Designing a nanobody against a flatworm oxidoreductase domain

The surface covered by this nanobody, on an NADP-dependent oxidoreductase domain-containing protein from Platyhelminthes, was made mostly of loops, with aromatic side chains scattered among polar ones. All the complexes were computer models, so every binding outcome is a prediction, not a measurement.

Target sequence: MMQTSLKLLSGESIPMLGLGTWTAPPGTMKTVIFSALKAGYRHIDAAFLYGNEKDIGEALEESMKKLNIQREDIFITTKCWCTHLRPEYVRKCCQMSLSDLRLPYVDLYLIHWPVAFQHSDVSFPRASNGHDFLLDDVPLLDTWKAMENLVDDGMVRAIGLSNFNRRQIDTIMNGARIKPVNLQIEINANFPNTKLVEYAQASGLTVTAYAPLGSPSAAVWKDVIQGFWPVYLFTVIKPIFSLLPGFVKSRNATTKRRLRSCFAIYCNEI

Starting nanobody sequence: QVQLQESGGGLVQPGGSLRLSCAASGTEIIMSSMGWYRQAPGKERELVASISTLGDTKYAESVEGRFTISRDNVKNTLYLQMNSLKPEDTAMYYCRDEDLLSWGQGTQVTVSS

Here is the predicted structure of the unmutated complex.
């Protein structure tokens, strides 16, 4: 029997198949969200950076009313952007996302990248020379402590990491009061990330793959996302035991096939 | 609007080197997995090299050890260093943003004996 959700360390369940919202064309969000929820999606993956959380919030509110879906039935992820990693700005970033999404809380809140930019209204602030990013020197644990305060305040149910490497995960794990529950990273046939996935899962993290169909074959994307252009598929990877080298090669093909199968099941319910 | 502009192609003798560049605008490539593809006359477009958002690289068997993909996220530019070029490397080379599914217009590489 195919498992459709995994248990987080925080006690909530995360749906294994999610709808990514990066690069959705203007004016399409209502159709995309409605179609996905009608097809049985119960996980929406957003971010402050994408600049479309107002559109997502409007679409969610309208579609959930039409489909009689309760807030508790949908798992919402969003992310704190690099310009807001200094502790005094983490809450502001989350508040802006909650306001735009029209939600009292999100289920999962991630540090989007482990790189801090100086605080700015511009997502990629650059020096006056037009080239260098305006970086900020923010210890990751300082950002994490601000993330923990969001959990204490009920703004988010659980917190996690995106685009972190092993050493950065260790930094958080060694100093966290509230453990991260999820790692979101690129995983596909070209970049299986097997060692990092095994490490994260052994540490108790669920792993969310973004761009899981990152094959160069455009036909795969067209078949999967008909009516949802452009859309990323997200999936939570099932725990994997250690494998022989030969199994690692087979697993890449099997993982890709499993992701397609999960999506096809949901599409058949339209 | 996302645009990818390749440059650095040209005519080169066998054993020579070229460096291709792909300048991106309308998006920040730090957000994307990127790739170089090529298409020889009468053949299908094929992946040459790709680089993940975390910097992991993958190469076609025919170019491994000779080509190096790299990226400069600050300059918003993708590179392909091509060494030890062979006549069979002659093709139109394309840059691709793998997450946005966007293509460049291509740059011609010709290796002539």
């Amino acid at each position: 029997m195919m498992q459709t959700s995994l248990k987080l360390l925080s006690g909530e369940s995360i749906p294994m198949l999610g709808l990514g919202t990066w690069t959705a064309p203007p004016g399409t969000m209502k159709t995309v969200i409605f179609s996905a929820l009608k097809a049985g999606y119960r996980h929406i993956d957003a971010a402050f950076l994408y600049g479309n959380e107002k559109d997502i919030g409007e679409a969610l509110e309208e579609s959930m009313k039409k489909l009689n879906i309760q807030r508790e039935d949908i798992f919402i992820t969003t992310k704190c952007w690099c310009t807001h990693l200094r502790p005094e700005y983490v809450r502001k970033c989350c508040q802006m996302s909650l306001s735009d999404l029209r939600l009292p809380y999100v289920d999962l809140y991630l540090i989007h990248w482990p790189v801090a930019f100086q605080h700015s209204d511009v997502s990629f602030p650059r020096a006056s020379n037009g080239h260098d990013f305006l970086l900020d020197d923010v210890p990751l644990l300082d950002t994490w402590k601000a993330m923990e305060n969001l959990v204490d305040d009920g703004m988010v149910r659980a917190i996690g990491l995106s685009n972190f490497n092993r050493r950065q995960i260790d930094t958080i794990m060694n100093g966290a009061r509230i453990k991260p529950v999820n790692l979101q990273i690129e995983i596909n046939a070209n970049f299986p990330n097997t060692k990092l996935v095994e490490y994260a899962q052994a540490s108790g993290l669920t792993v969310t793959a973004y761009a899981p169909l990152g094959s160069p074959s455009a036909a795969v994307w067209k078949d999967v996302i008909q009516g949802f252009w452009p859309v990323y598929l997200f999936t939570v990877i099932k725990p994997i035991f250690s494998l022989l080298p030969g199994f690692v090669k087979s697993r890449n093909a099997t993982t890709k096939r499993r992701l397609r199968s999960c999506f096809a099941i949901y599409c058949n319910e339209i | 609007q996302v645009q990818l502009q390749e440059s650095g192609g040209g005519l080169v003798q066998p054993g020579g080197s070229l460096r291709l560049s792909c300048a991106a605008s309308g998006t920040e490539i730090i957000m994307s997995s990127m790739g170089w593809y090529r298409q020889a006359p009468g053949k299908e477009r094929e992946l040459v090299a790709s680089i993940s958002t975390l910097g992991d690289t993958k190469y076609a068997e025919s170019v491994e050890g000779r080509f190096t993909i790299s990226r400069d996220n600050v300059k918003n530019t993708l590179y392909l260093q091509m060494n030890s070029l062979k006549p069979e490397d002659t093709a139109m080379y394309y840059c691709r943003d793998e997450d946005l599914l966007s293509w460049g217009q291509g740059t011609q590489v010709t290796v002539s004996s």

Numbering runs sequentially along each chain, without an antibody scheme. Each trial made two swaps in the incumbent, the best design so far. Swapped residues belong to the binder, and the residues they touch belong to the target.

Trial 1 made S52T and T53V in CDR2. S52 had rested on the target's F191, while T53 lay against W113 and hydrogen-bonded to E186 and Y210. Predicted affinity was far lower, and no reliable complex emerged. Valine has threonine's shape without its hydroxyl, so lost hydrogen bonds were a plausible cause, as was crowding at 52.

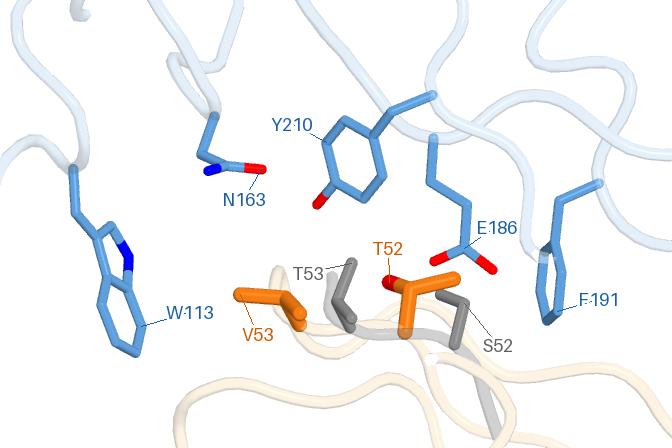
T53V and S52T near the target's W113, E186, F191 and Y210, with old side chains gray, new ones orange and target residues blue. Only one of the repeated predictions is pictured each time, with dashes for its possible hydrogen bonds; the text follows the consensus of the predictions, so the two can differ.

Trial 2 paired S33T in CDR1 with T53G. Both original residues had hydrogen-bonded to E186. Predicted affinity fell sharply, with no dependable pose. Glycine removed a hydroxyl suited to that carboxylate, and the added methyl at 33 may have disturbed another.

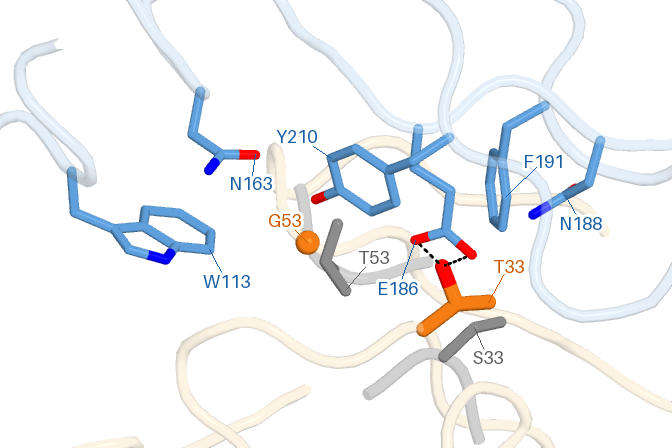
T53G and S33T with the target's W113, E186 and Y210.

Trial 3 introduced S52L and T57P, where the serine had leaned on F191 and the threonine only grazed it. Predicted affinity was much lower, and the binder could not be placed with confidence. Leucine may have been too bulky, or proline may have distorted CDR2.

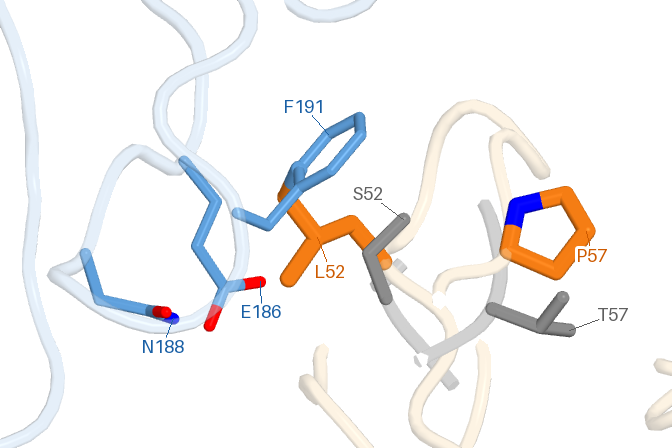
S52L and T57P with the target's E186, N188 and F191.

Trial 4 combined S52G, beside F191, with L100F in CDR3, where leucine had touched W22. Predicted affinity was about the same, so the incumbent stayed. G52 only brushed E186 and F191, while F100 kept W22 and reached T23. Position 52 apparently could do without a side chain.

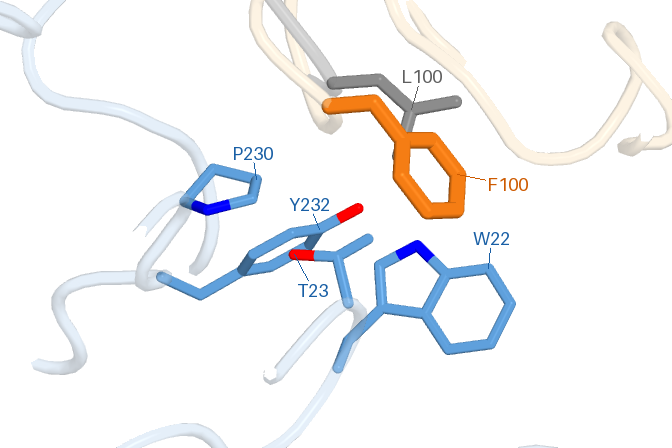
L100F with the target's W22, T23 and Y232.

Trial 5 tested E28L and K58T. E28, in CDR1, had touched F124 and formed a salt bridge with R126, and K58 had hydrogen-bonded to N190. Predicted affinity hardly changed, and neither swap was kept. The binder shifted, L28 met F117 and F133, and T58 found no lasting partner. New hydrophobic contact may have offset the lost polar bonds.

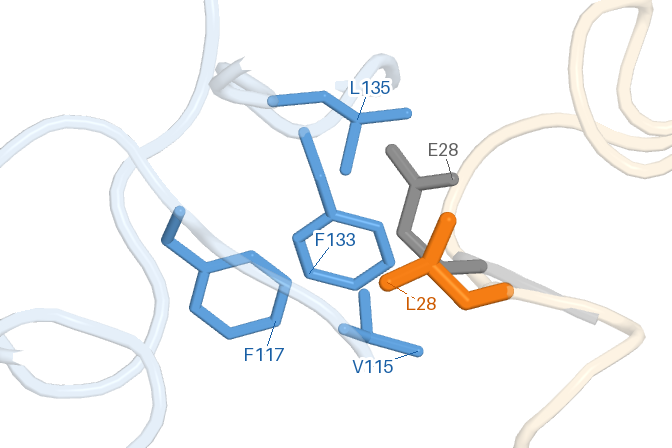
E28L with the target's F117 and F133, the old binder overlaid on the new pose.

Trial 6 made I51H and L54Y in CDR2. I51 had skimmed F191, and L54 had sat against N163. Predicted affinity was lower, with no trustworthy pose to explain why. Either ring might have fitted poorly in this loop.

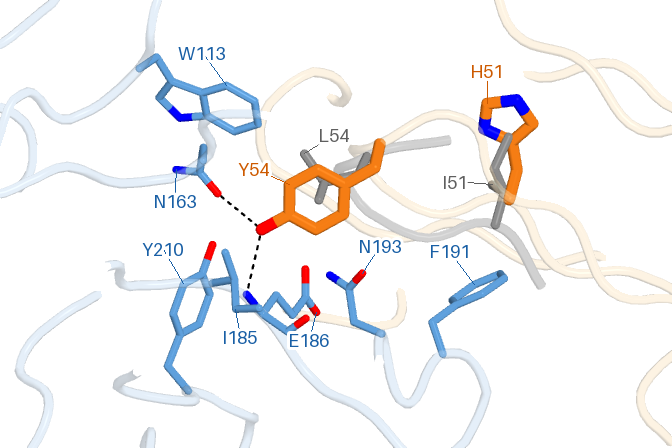
L54Y and I51H with the target's N163, I185 and F191.

Trial 7 brought in L54Q, beside N163, and D99F in CDR3. D99 had touched W22 and Y232, with its negative charge close to that of E186. Predicted affinity was higher, and this became the incumbent. F99 lay against W22, E186, Y210, A211 and Y232, keeping the backbone hydrogen bond to Y232, while Q54 lightly touched N163, I185 and N193. Replacing a repelled charge with a ring among aromatics probably helped, although neither swap was tested alone.

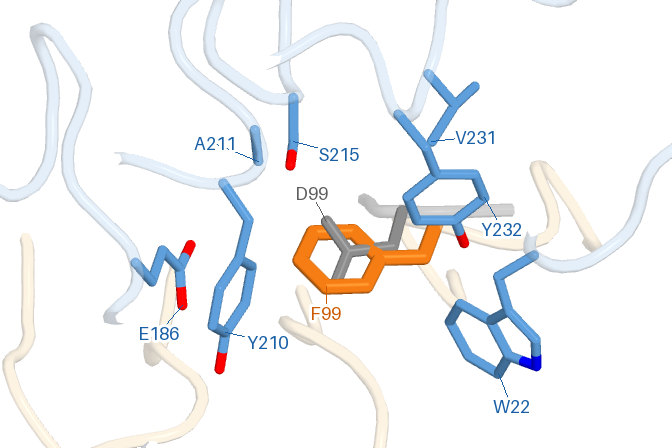
D99F with the target's W22, E186, Y210, A211 and Y232.

Trial 8 tried T53F and K58D. T53 had bonded to E186 and Y210, and K58 to N190. Predicted affinity dropped steeply, and no convincing pose was found. Phenylalanine put bulk where a hydroxyl had been, a likely problem, though the charge reversal at 58 could have contributed.

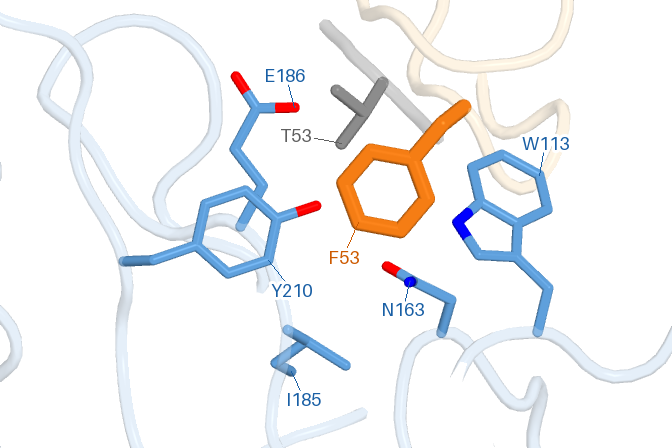
T53F with the target's W113, E186 and Y210.

Trial 9 made D56L and T57S. D56 had rested on F191, which T57 scarcely reached. Predicted affinity rose, and both swaps joined the incumbent. L56 contacted F191 and N193, S57 remained peripheral, and the binder's Q54 gained a hydrogen bond to the backbone of N163. Leucine plausibly suited the phenyl ring better than a carboxylate had.

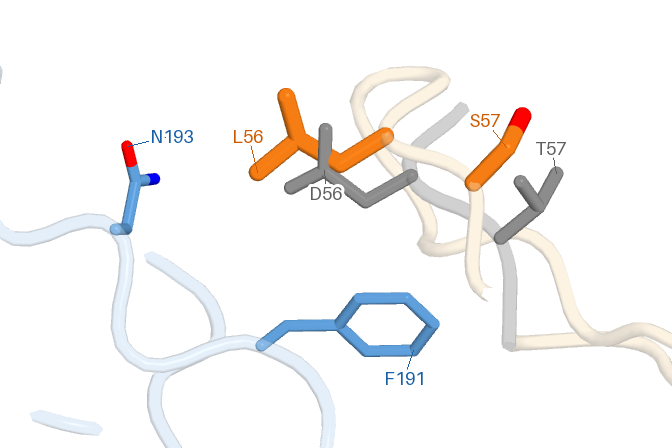
D56L and T57S with the target's F191 and N193.

Trial 10 paired S52R, next to F191, with R96H in CDR3, where arginine had hydrogen-bonded to S215. The result was a far lower predicted affinity. R52 formed a salt bridge with E186, but H96 had no stable contact, and the binder's Q54 lost I185 and N193. The long arginine may have displaced its neighbours, costing more than the salt bridge returned.

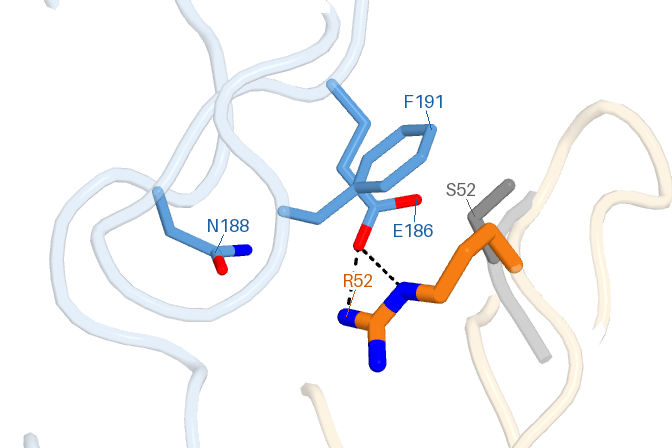
S52R with the target's E186, N188 and F191.

Trial 11 combined S52P, again by F191, with Q54N. Q54 had hydrogen-bonded to N193 and the backbones of N163 and F164. Predicted affinity was much lower. The pose moved, P52 and N54 both lay on F191, and the binder's L56 lost that ring. Asparagine may have been too short for glutamine's partners, or proline may have reshaped the loop.

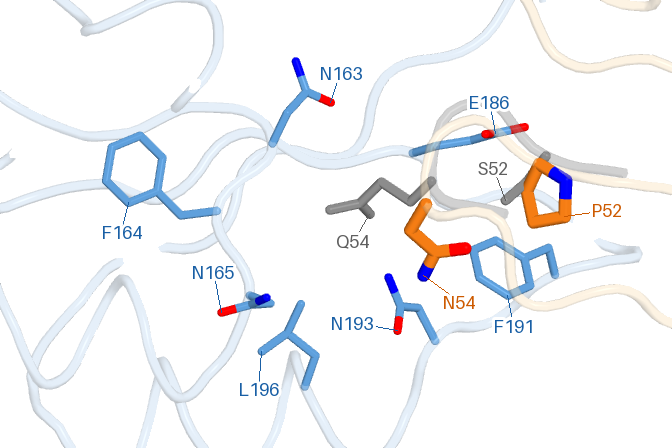
Q54N and S52P with the target's N163, F164, F191 and N193.

Trial 12 made T53V, at the threonine bonded to E186 and Y210, and L100Y, at the leucine on W22. Predicted affinity fell a long way, leaving no reliable pose. Since a ring at 100 had been tolerated in trial 4, suspicion fell mainly on the missing hydroxyl at 53.

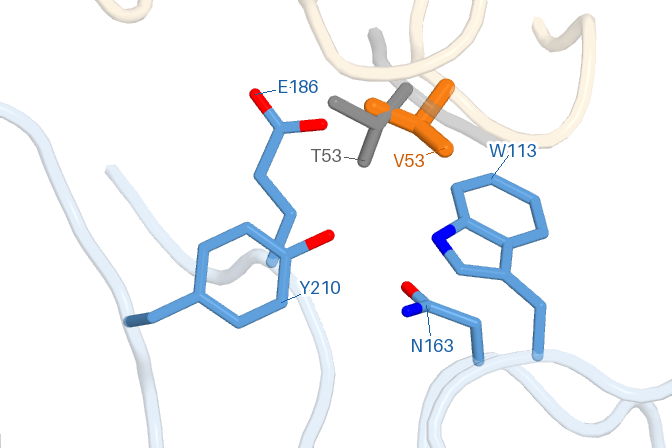
T53V with the target's W113, E186 and Y210.

Trial 13 introduced S33N and I51L. S33 had hydrogen-bonded to E186, while I51 made only glancing contact with F191. Predicted affinity was far lower, and the complex was too uncertain to interpret. Like threonine earlier, asparagine may have been too large at 33, but both positions had only been changed in pairs.

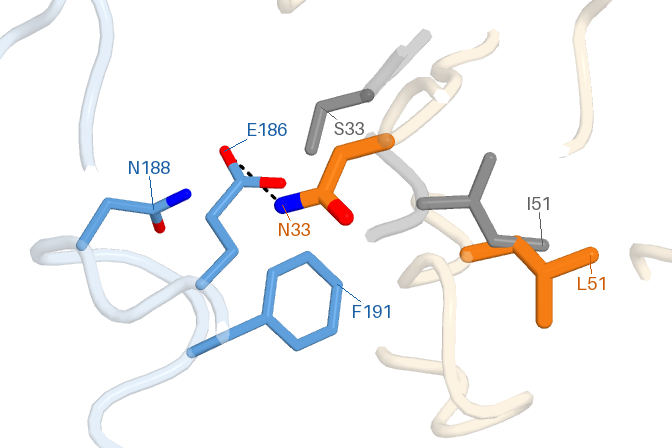
S33N and I51L with the target's E186, N188 and F191.

Trial 14 tested E28Y and S50F. E28 had engaged F124 and R126, and S50, in CDR2, had just reached F191. Predicted affinity declined sharply. Y28 touched F124 and F133 without the salt bridge, F50 grazed E186, and hydrogen bonds to R126, F164 and S215 disappeared elsewhere. Trial 5 had lost that salt bridge at no net cost, so the added bulk seemed a likelier cause.

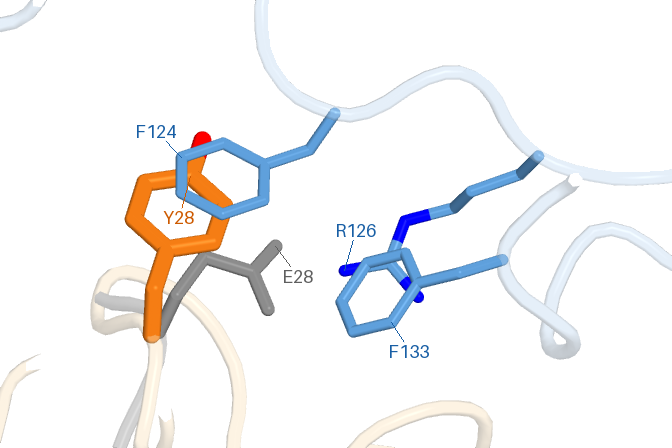
E28Y with the target's F124, R126 and F133.

Trial 15 made L56D and F99M. L56 had covered F191 and N193, and F99 had contacted W22, E186, Y210 and A211. Predicted affinity was lower. M99 kept those partners, but D56 touched only F191, and the binder's Q54 lost its bond to F164. Undoing the earlier swap at 56 may have loosened CDR2, though methionine could also have filled its site less well.

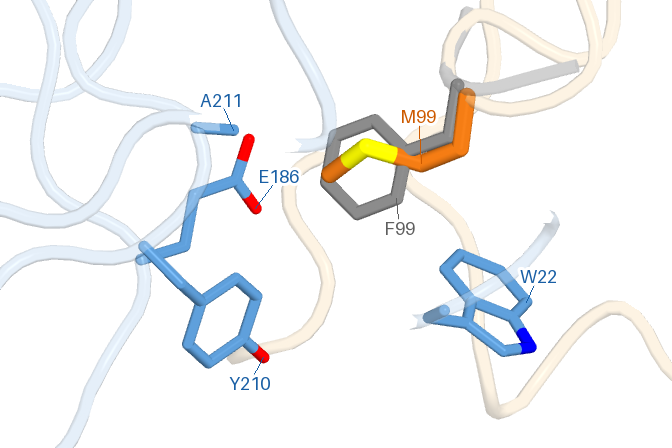
F99M with the target's W22, E186, Y210 and A211.

Trial 16 paired I30M in CDR1 with R96H. I30 had touched W113 and F124, and R96 had bonded to S215. Predicted affinity was higher, making this the incumbent. M30 lay against W113 and F117, and H96 against P216. Flexible methionine may have fitted the aromatic cluster better. The presence of H96 here also pointed to S52R as the main liability in trial 10.

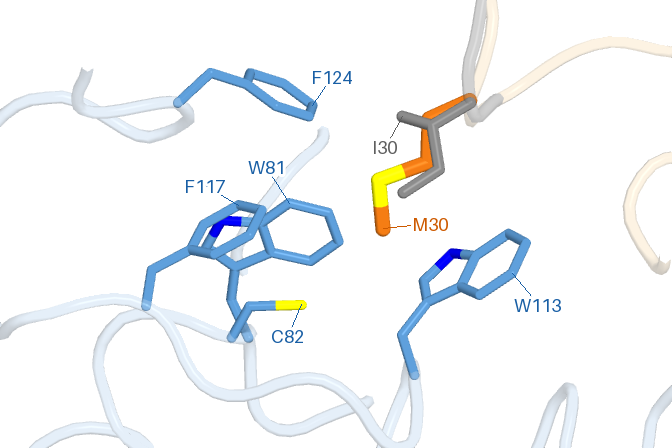
I30M with the target's W113, F117 and F124.

That design was the best overall, carrying I30M, L54Q, D56L, T57S, R96H and D99F. Its modelled interface was confident, and its predicted affinity was far higher than at the start.

Final nanobody sequence: QVQLQESGGGLVQPGGSLRLSCAASGTEIMMSSMGWYRQAPGKERELVASISTQGLSKYAESVEGRFTISRDNVKNTLYLQMNSLKPEDTAMYYCHDEFLLSWGQGTQVTVSS

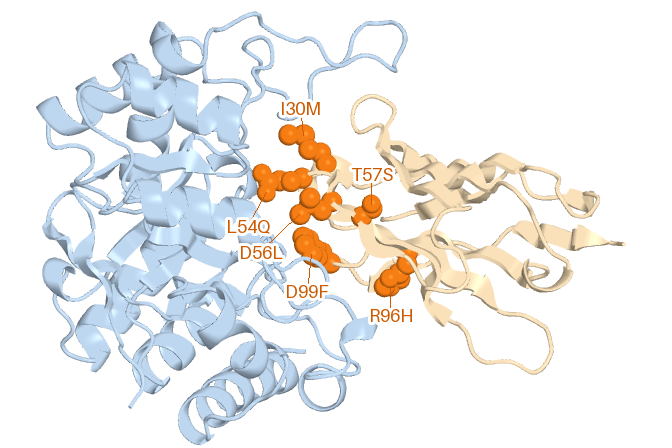
The final complex, with the target pale blue, the binder pale orange and side chains that differ from the start as orange spheres.

For this target, the predictions favored a small polar core with hydrophobic residues around it. At the core, the binder's S33 and T53 offered hydroxyls to the target's E186, with T53 also bonding to Y210, and Q54 reached N163, F164 and N193. Around them, the favored designs placed phenylalanine at 99 among the target's W22, Y210 and Y232, leucine at 56 on F191, and methionine at 30 against W113 and F117. Binder positions 28, 58, 96 and 100 allowed some variation.

With the caution that swaps always came in pairs, the predictions favored avoiding anything larger than serine at binder positions 33 and 52, loss of the hydroxyl at 53, aspartate at 56 or 99, and new rings or prolines in CDR2.